# Reading a nanobody interface on a STAS/SEC14 domain

The surface this nanobody covers belongs to a STAS/SEC14 domain-containing protein from Gammaproteobacteria. It runs across several strands, their neighbouring loops and a stretch of helix, mixing hydrophobic side chains with charged ones. Every structure and binding outcome here is a computer prediction, with no assay behind it.

Target sequence: MKGQITITHEGDHIKVLADGEKSYQFAEALWSQVIDECQKNQCFNVLGIATTTVPIETYDALEMADLFERLEIDGQYRIAWVEMNPEAYRTIFFIESVLSNRGLPGRVFLEVEEARNWLLKASHS

Starting nanobody: QVQLVESGGGSVQAGGSLRLSCAASGSVSSIDIMGWFRQAPGKEREGVAALIVFNGRTYYADSVKGRFTVSLDNAKNTVYLQMNSLKPEDTALYYCAATTEFFSKLLDPEKYDYWGQGTQVTVSA

Predicted starting complex, target first:
């Protein structure tokens, strides 16, 4: 398989581990599974961790925003996405801006600890 | 709870090789990352290598890149450290470590919750 996805409910959040090519098909499979798991567990805090080391294509941002709208991923969800590869992080950071401009959820982080803190701290509001 | 037992330490002349093993038992399905650390006399414990269990990806300290290889046998829940082209500077007590939470700083010993007892590696000139 060209990619791996593991999704685990960890009480106050859904943990997603991902490794694979950054493609629309991979993203569609990943986010479809994530929203299914969120609905099943009634948990809408998502911590995603991309462990891939390959570069990602630029300008996937519009496709990602379209995908989120099609899957109806809205403000009910609180999503922290970690790109451990700094090069990938800079490309994915652009996607965060596109999502935000459309009122769609998602923040991008370089470090897991920062993402987890942001995600869980807000759960007190 | 996770228990870790190292083996394979010993004495070798410079240029030689050793293979360390670390058998994990207990709640092994919850382990996200396994790592090897070392501590020479009078020095702080430092990260040597780490492996992400989810996808087998590996990370190395610059001082050991190209000489050391970390690998995992999932069937035996055992991580290995193959050490080639050993130098006197590699002399240290080597520890296996594991964590059940994912962190970005994979070679930071403070992020690991479970530790083995250590196995001595001595490299003579």
């Amino acid at each position: 398989m060209k990619g791996q996805i593991t999704i685990t409910h960890e009480g106050d959040h859904i943990k997603v581990l991902a490794d694979g090519e950054k493609s629309y098909q991979f993203a569609e499979a990943l986010w479809s599974q994530v929203i299914d798991e969120c609905q099943k567990n009634q948990c809408f805090n998502v911590l995603g961790i991309a462990t891939t080391t390959v570069p990602i294509e630029t300008y996937d941002a519009l496709e990602m925003a379209d995908l989120f709208e099609r899957l109806e991923i809205d403000g009910q969800y609180r999503i922290a996405w970690v790109e451990m590869n700094p090069e990938a992080y800079r490309t994915i950071f652009f996607i965060e801006s596109v999502l935000s401009n459309r009122g769609l959820p998602g923040r991008v982080f370089l470090e897991v600890e920062e993402a987890r803190n942001w995600l869980l701290k807000a759960s007190h509001s | 709870q996770v228990q870790l037992v190292e083996s394979g330490g010993g004495s070798v002349q410079a240029g030689g090789s050793l293979r360390l093993s670390c058998a994990a038992s207990g709640s092994v399905s919850s382990i996200d990352i396994m790592g090897w650390f070392r501590q020479a006399p009078g020095k702080e414990r430092e990260g040597v290598a780490a492996l992400i269990v989810f996808n087998g990806r590996t990370y190395y300290a610059d001082s050991v890149k190209g000489r050391f290889t970390v690998s995992l046998d999932n069937a035996k829940n055992t991580v290995y450290l193959q050490m080639n082209s050993l130098k006197p500077e590699d002399t240290a007590l080597y520890y296996c470590a594991a964590t059940t939470e994912f962190f970005s700083k994979l070679l930071d010993p403070e992020k690991y919750d479970y530790w083995g007892q250590g196995t001595q590696v001595t490299v003579s000139a």

Numbering runs sequentially along each chain, without an antibody scheme. At the start, the nanobody's CDR1 offers D32 to the target's K15, CDR2 covers the area around target D19 and T51, and CDR3 reaches from target L17 and I49 to the helix carrying E113 and R116. Each design is built on, and compared with, the best design so far.

## 1. N55->A + F103->T

This variant shows improved predicted binding. In CDR2, N55 hydrogen bonds to the target's D19 and T51, whereas alanine simply rests against D19. In CDR3, F103 leans on target E113, and threonine hydrogen bonds to it instead. A hydroxyl plausibly suits that carboxylate better than a phenyl ring does, though either substitution could be responsible for the gain. Both carry forward.

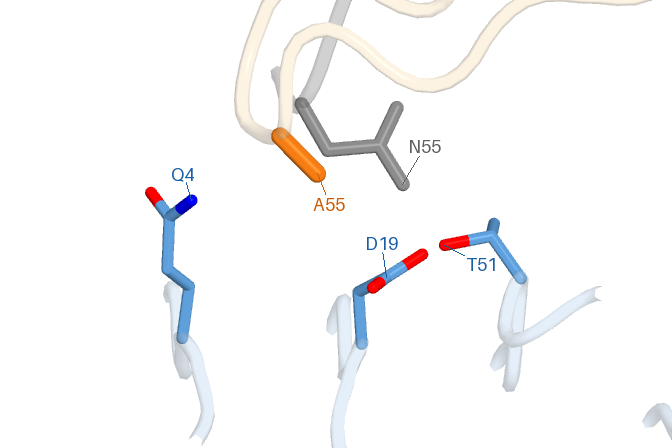
N55->A beside target Q4, D19 and T51, with the old side chain in gray, the new one in orange and target residues in blue. Dashes in these pictures mark polar contacts in a single prediction; some don't hold up in repeat predictions, and the text doesn't count them.

## 2. A55->V + F102->L + T103->S + S104->R

The interface is predicted to be far less stable, and the nanobody has no reliable placement. In CDR3, F102 had covered the target's hydrophobic L17, I49, M84 and V112, while S104 hydrogen bonded to the V112 backbone. Leucine may cover that patch poorly and arginine may be too bulky, but the other substitutions cloud the cause.

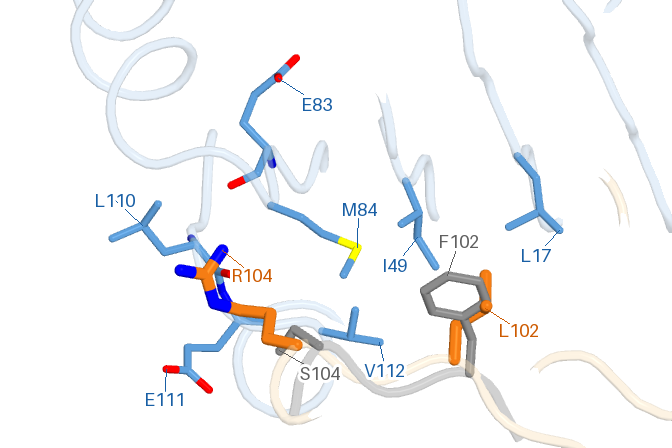
S104->R and F102->L, laid onto the earlier pose, near target L17, I49, M84 and E111.

## 3. I52->M + L106->D

Predicted binding is much worse than for the best design so far. I52 in CDR2 had touched the target's T51, and L106 in CDR3 its M84. The variant has no dependable pose, but putting a charge beside methionine's nonpolar side chain is a plausible cost.

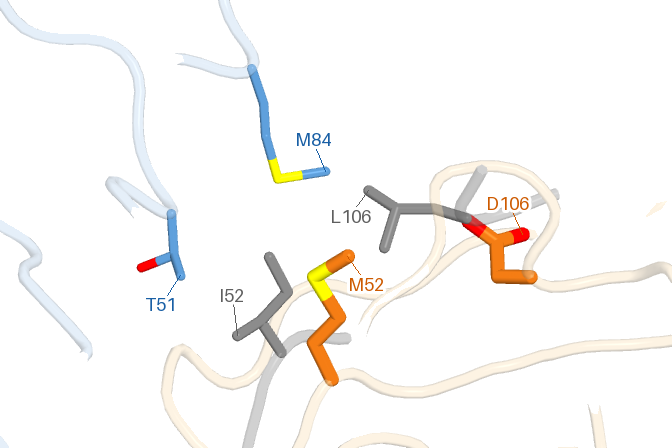
I52->M and L106->D with target T51 and M84.

## 4. D32->P + R57->K + F102->R + S104->D

Together these substitutions are very harmful to modelled binding, leaving the pose uncertain. Proline cannot make D32's salt bridge to target K15. Lysine keeps the charge that CDR2's R57 presents to target D19 but has fewer ways to hydrogen bond, and arginine at 102 brings charge to a hydrophobic patch. Any of these could matter, so little can be said about D104.

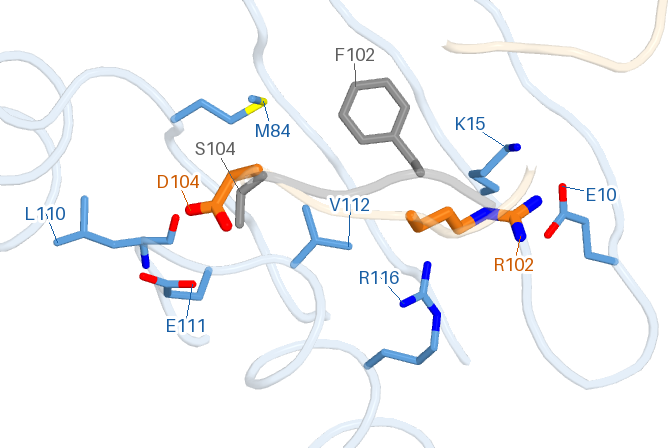
F102->R and S104->D, laid onto the earlier pose, near target K15, M84, E111 and R116.

## 5. A55->P + E101->R + F102->H + T103->M

This nanobody is expected to bind much more loosely, and it finds no convincing position. In CDR3, E101 had formed a salt bridge with target R116, which arginine could repel. Histidine makes 102 more polar, and methionine lacks the hydroxyl that T103 offered target E113. Their individual costs cannot be separated.

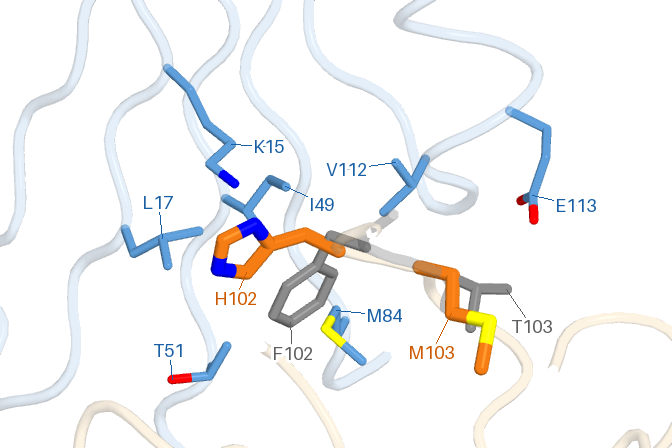
F102->H and T103->M, laid onto the earlier pose, near target L17, I49, M84 and E113.

## 6. A55->T + S104->T

Predicted affinity is severely compromised. A55 had sat against the target's D19, and S104 had hydrogen bonded to the V112 backbone and to E113. Threonine branches right next to the main chain, which could crowd either site, although there is no trustworthy pose to check this against.

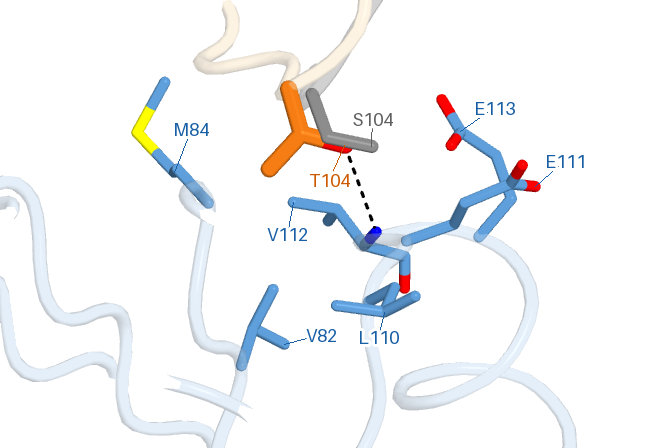
S104->T among target M84, E111, V112 and E113.

## 7. E101->S + F102->M + S104->D + E110->S

This CDR3 variant shows stronger predicted binding. M102 keeps phenylalanine's contacts with target L17, I49 and M84 and its backbone hydrogen bond to R116, while letting go of T51 and V112. A flexible, nonpolar chain seems able to fit this patch. D104 retains the hydrogen bond to the target's V112 backbone and lies against M84 and E111.

Other changes look unfavorable: D104 is near the like charge of E111, and S101 gives up the salt bridge to R116. The nanobody's position 110 has no lasting target contact before or after. The contacts therefore do not readily explain the gain. All four substitutions carry forward.

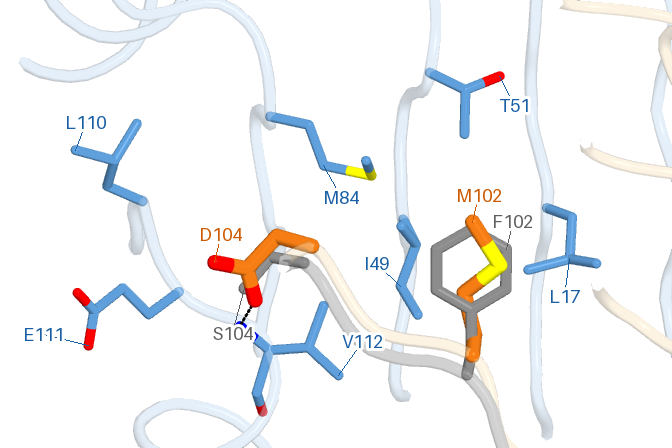
F102->M and S104->D with target L17, I49, M84, E111 and V112.

## 8. A55->P + M102->L

The modelled interface is far less stable, with no settled pose. Leucine is hydrophobic like methionine, but shorter and branched, and may fit target L17 and I49 less well. Proline could also distort CDR2 beside target D19. Both have appeared in earlier losing combinations, and neither has been tested alone.

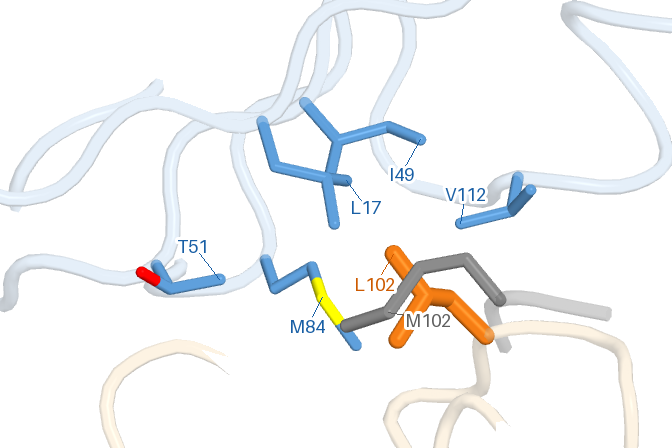
M102->L against target L17, I49, T51, M84 and V112.

## 9. I33->V + T99->N

Predicted binding is better than for the best design so far. Neither position 33 in CDR1 nor 99 in CDR3 touches the target consistently, before or after. Elsewhere, the backbone of the nanobody's S101 gains a hydrogen bond to target R116. The effect may be indirect, through how the loops settle. Both substitutions are kept.

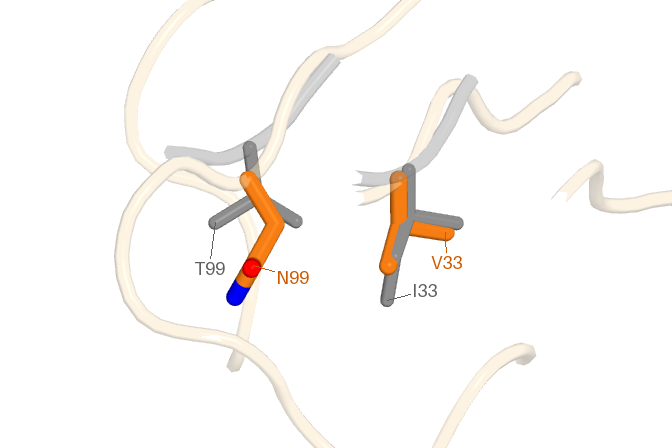
I33->V and T99->N, with no target residue close enough to draw.

## 10. A55->V + T103->S

This pair does great harm to computed binding, and the placement becomes unreliable. By now T103 only grazes the target's M84 and V112, so serine removes little direct contact. Valine may crowd the spot where A55 meets target D19, though a change in CDR3's shape is also possible.

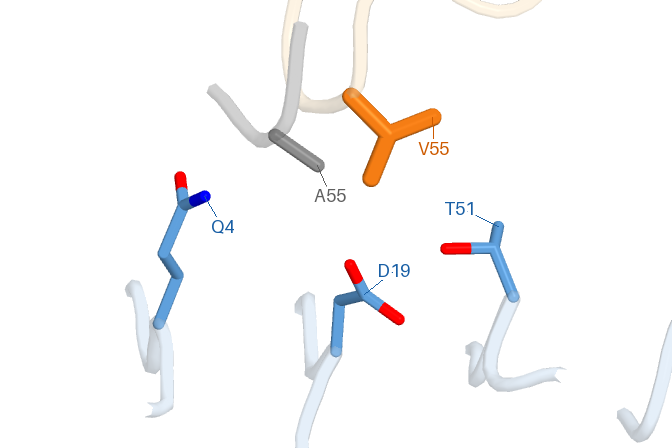
A55->V beside target Q4, D19 and T51.

## 11. F54->S + A55->L

The nanobody is predicted to bind far more loosely, although it still has a pose to inspect. F54 in CDR2 had spread across target Q4, L17, A18, D19 and T51. Serine instead touches T6 and makes a backbone hydrogen bond to Q4, while L55 takes over much of the ring's former ground.

Meanwhile, the nanobody's R57 loses a hydrogen bond to the target's T51 backbone, S101 loses its bond to R116, and D32 comes near the like charge of target E10. A neighbouring leucine apparently cannot replace the ring without disturbing the wider fit.

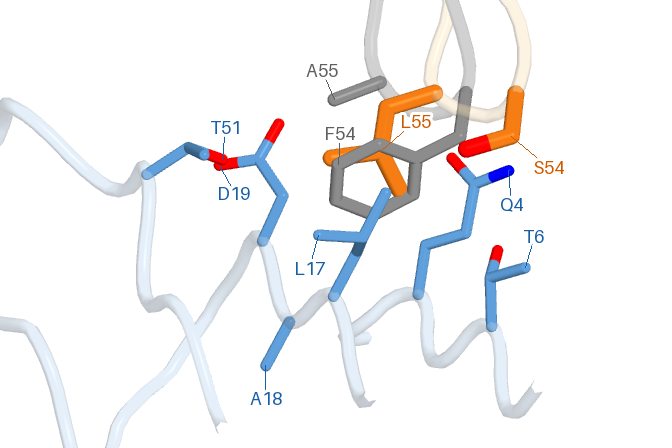
F54->S and A55->L with target Q4, T6, L17, D19 and T51.

## 12. R57->L + D104->Y

Expected affinity is badly compromised, and no clear pose emerges. R57 had made a salt bridge with target D19 and hydrogen bonds to T53 and the T51 backbone, none of which a leucine side chain can supply. Tyrosine also adds considerable bulk where D104 sat against target M84, E111 and V112. Either could explain the loss.

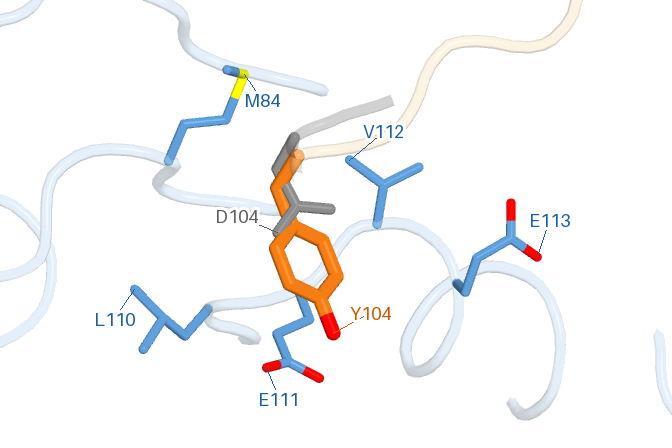
D104->Y, laid onto the earlier pose, near target M84, E111 and V112.

## 13. F54->M + Y59->E

This CDR2 variant shows sharply reduced predicted binding, with its position unresolved. Methionine lacks the flat face that F54 lays across the target's strands. Y59 only brushed target T51, T53 and M84, but glutamate replaces its ring with a charge and might unsettle the loop.

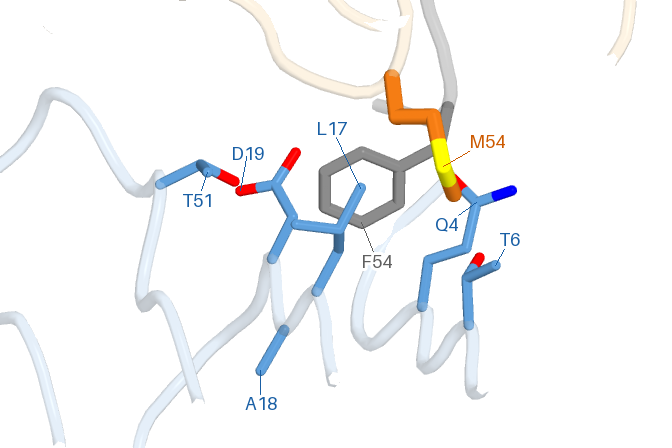
F54->M over target Q4, L17, A18, D19 and T51.

## 14. F54->Y + T103->Y

The interface is expected to be much less stable, and the model cannot place the nanobody firmly. Tyrosine keeps the ring at 54 but adds a hydroxyl that may not fit near target L17 and T51. At 103, it restores aromatic bulk to a position that had only light target contact. The loss could come from either.

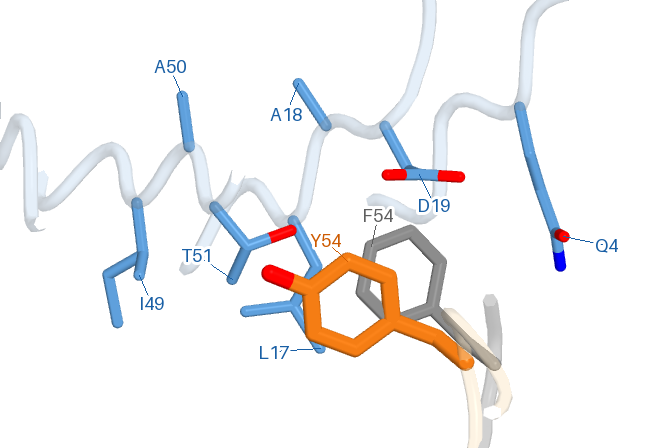
F54->Y among target Q4, L17, D19, I49 and T51.

## 15. D32->R + F54->L

Computed binding falls far below that of the best design so far, without a credible pose. Arginine reverses the charge that paired D32 with target K15, probably turning attraction into repulsion. Leucine at 54 also offers the target's strands less surface than phenylalanine does.

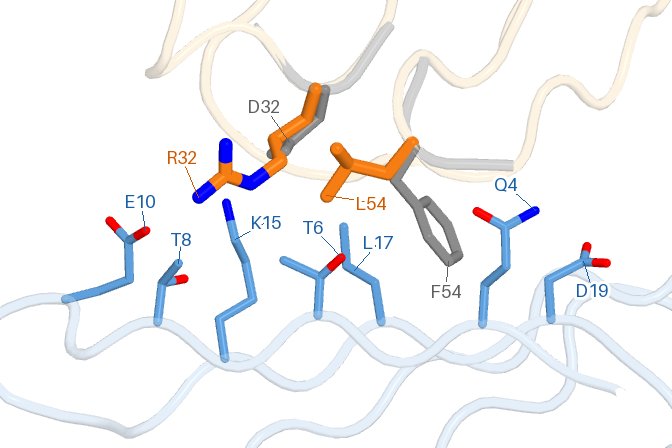
F54->L and D32->R, laid onto the earlier pose, near target Q4, K15, L17 and D19.

## 16. I52->Y + S101->T

These substitutions are strongly detrimental to predicted binding, though a pose remains. Y52 keeps isoleucine's contact with target T51 and also reaches M84. T101 only skims target R116, losing the backbone hydrogen bond that S101 made. Touching more of the target is no guarantee of a gain: the larger ring or the branched threonine may push CDR3 out of line.

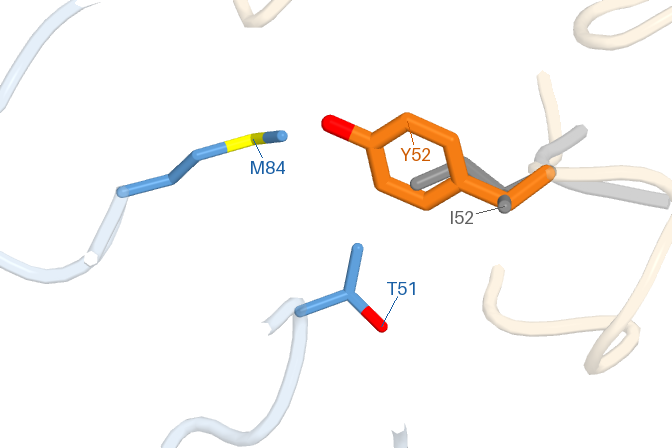
I52->Y with target T51 and M84.

## 17. A55->M + M102->E + T103->N + L106->F

This nanobody is modelled to bind much more loosely, with no definite pose. Glutamate puts a charge where M102 met the target's hydrophobic L17 and I49, which is likely costly. Methionine at 55 and phenylalanine at 106 add bulk near target D19 and M84, and N103 alters a lightly touching position, so the blame may be shared.

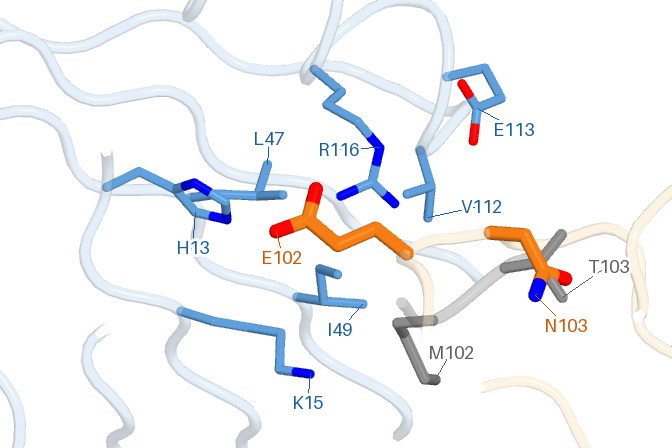
M102->E and T103->N, laid onto the earlier pose, near target K15, I49, V112 and R116.

## What this target wants

Design 9 is the best overall, with a confidently modelled interface and far better predicted binding than the start. It carries I33->V + N55->A + T99->N + E101->S + F102->M + F103->T + S104->D + E110->S.

Final nanobody: QVQLVESGGGSVQAGGSLRLSCAASGSVSSIDVMGWFRQAPGKEREGVAALIVFAGRTYYADSVKGRFTVSLDNAKNTVYLQMNSLKPEDTALYYCAANTSMTDKLLDPSKYDYWGQGTQVTVSA

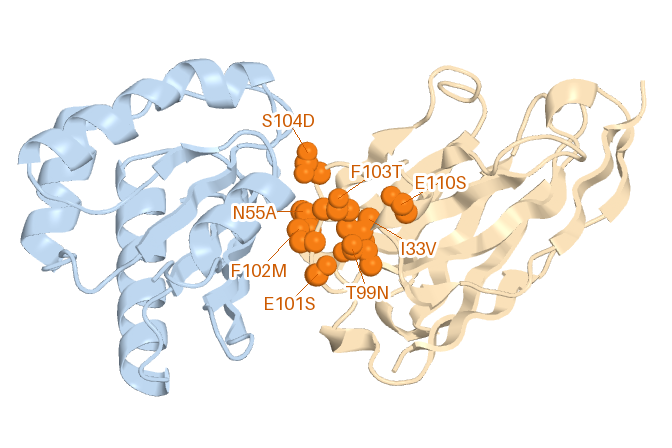
The final complex, with the target in pale blue, the nanobody in pale orange and the side chains that differ from the start as orange spheres.

The predictions favor a hydrophobic centre with polar anchors around it. On the nanobody, phenylalanine at 54 covers the target's strands around Q4 and L17, I52 meets target T51, and methionine at 102 sits on target L17 and I49. Phenylalanine also fills that last site.

Around the centre, the favored design pairs D32 with target K15, R57 with target D19 and the T51 to T53 loop, and K105 with target E111. The backbone of CDR3 contributes too, with hydrogen bonds from T100 to target K15 and from S101 and M102 to target R116. Compact side chains appear to suit the neighbouring positions: alanine at 55, threonine at 103, and aspartate or serine at 104 to reach the target's V112 backbone.

Every substitution was tested alongside others, so the cautions are inferences. The predictions argue against replacing F54, swapping A55 for proline or a bulky or branched residue, removing the charged anchors at 32 and 57, putting charge at 102, or placing a large side chain at 52 or 104.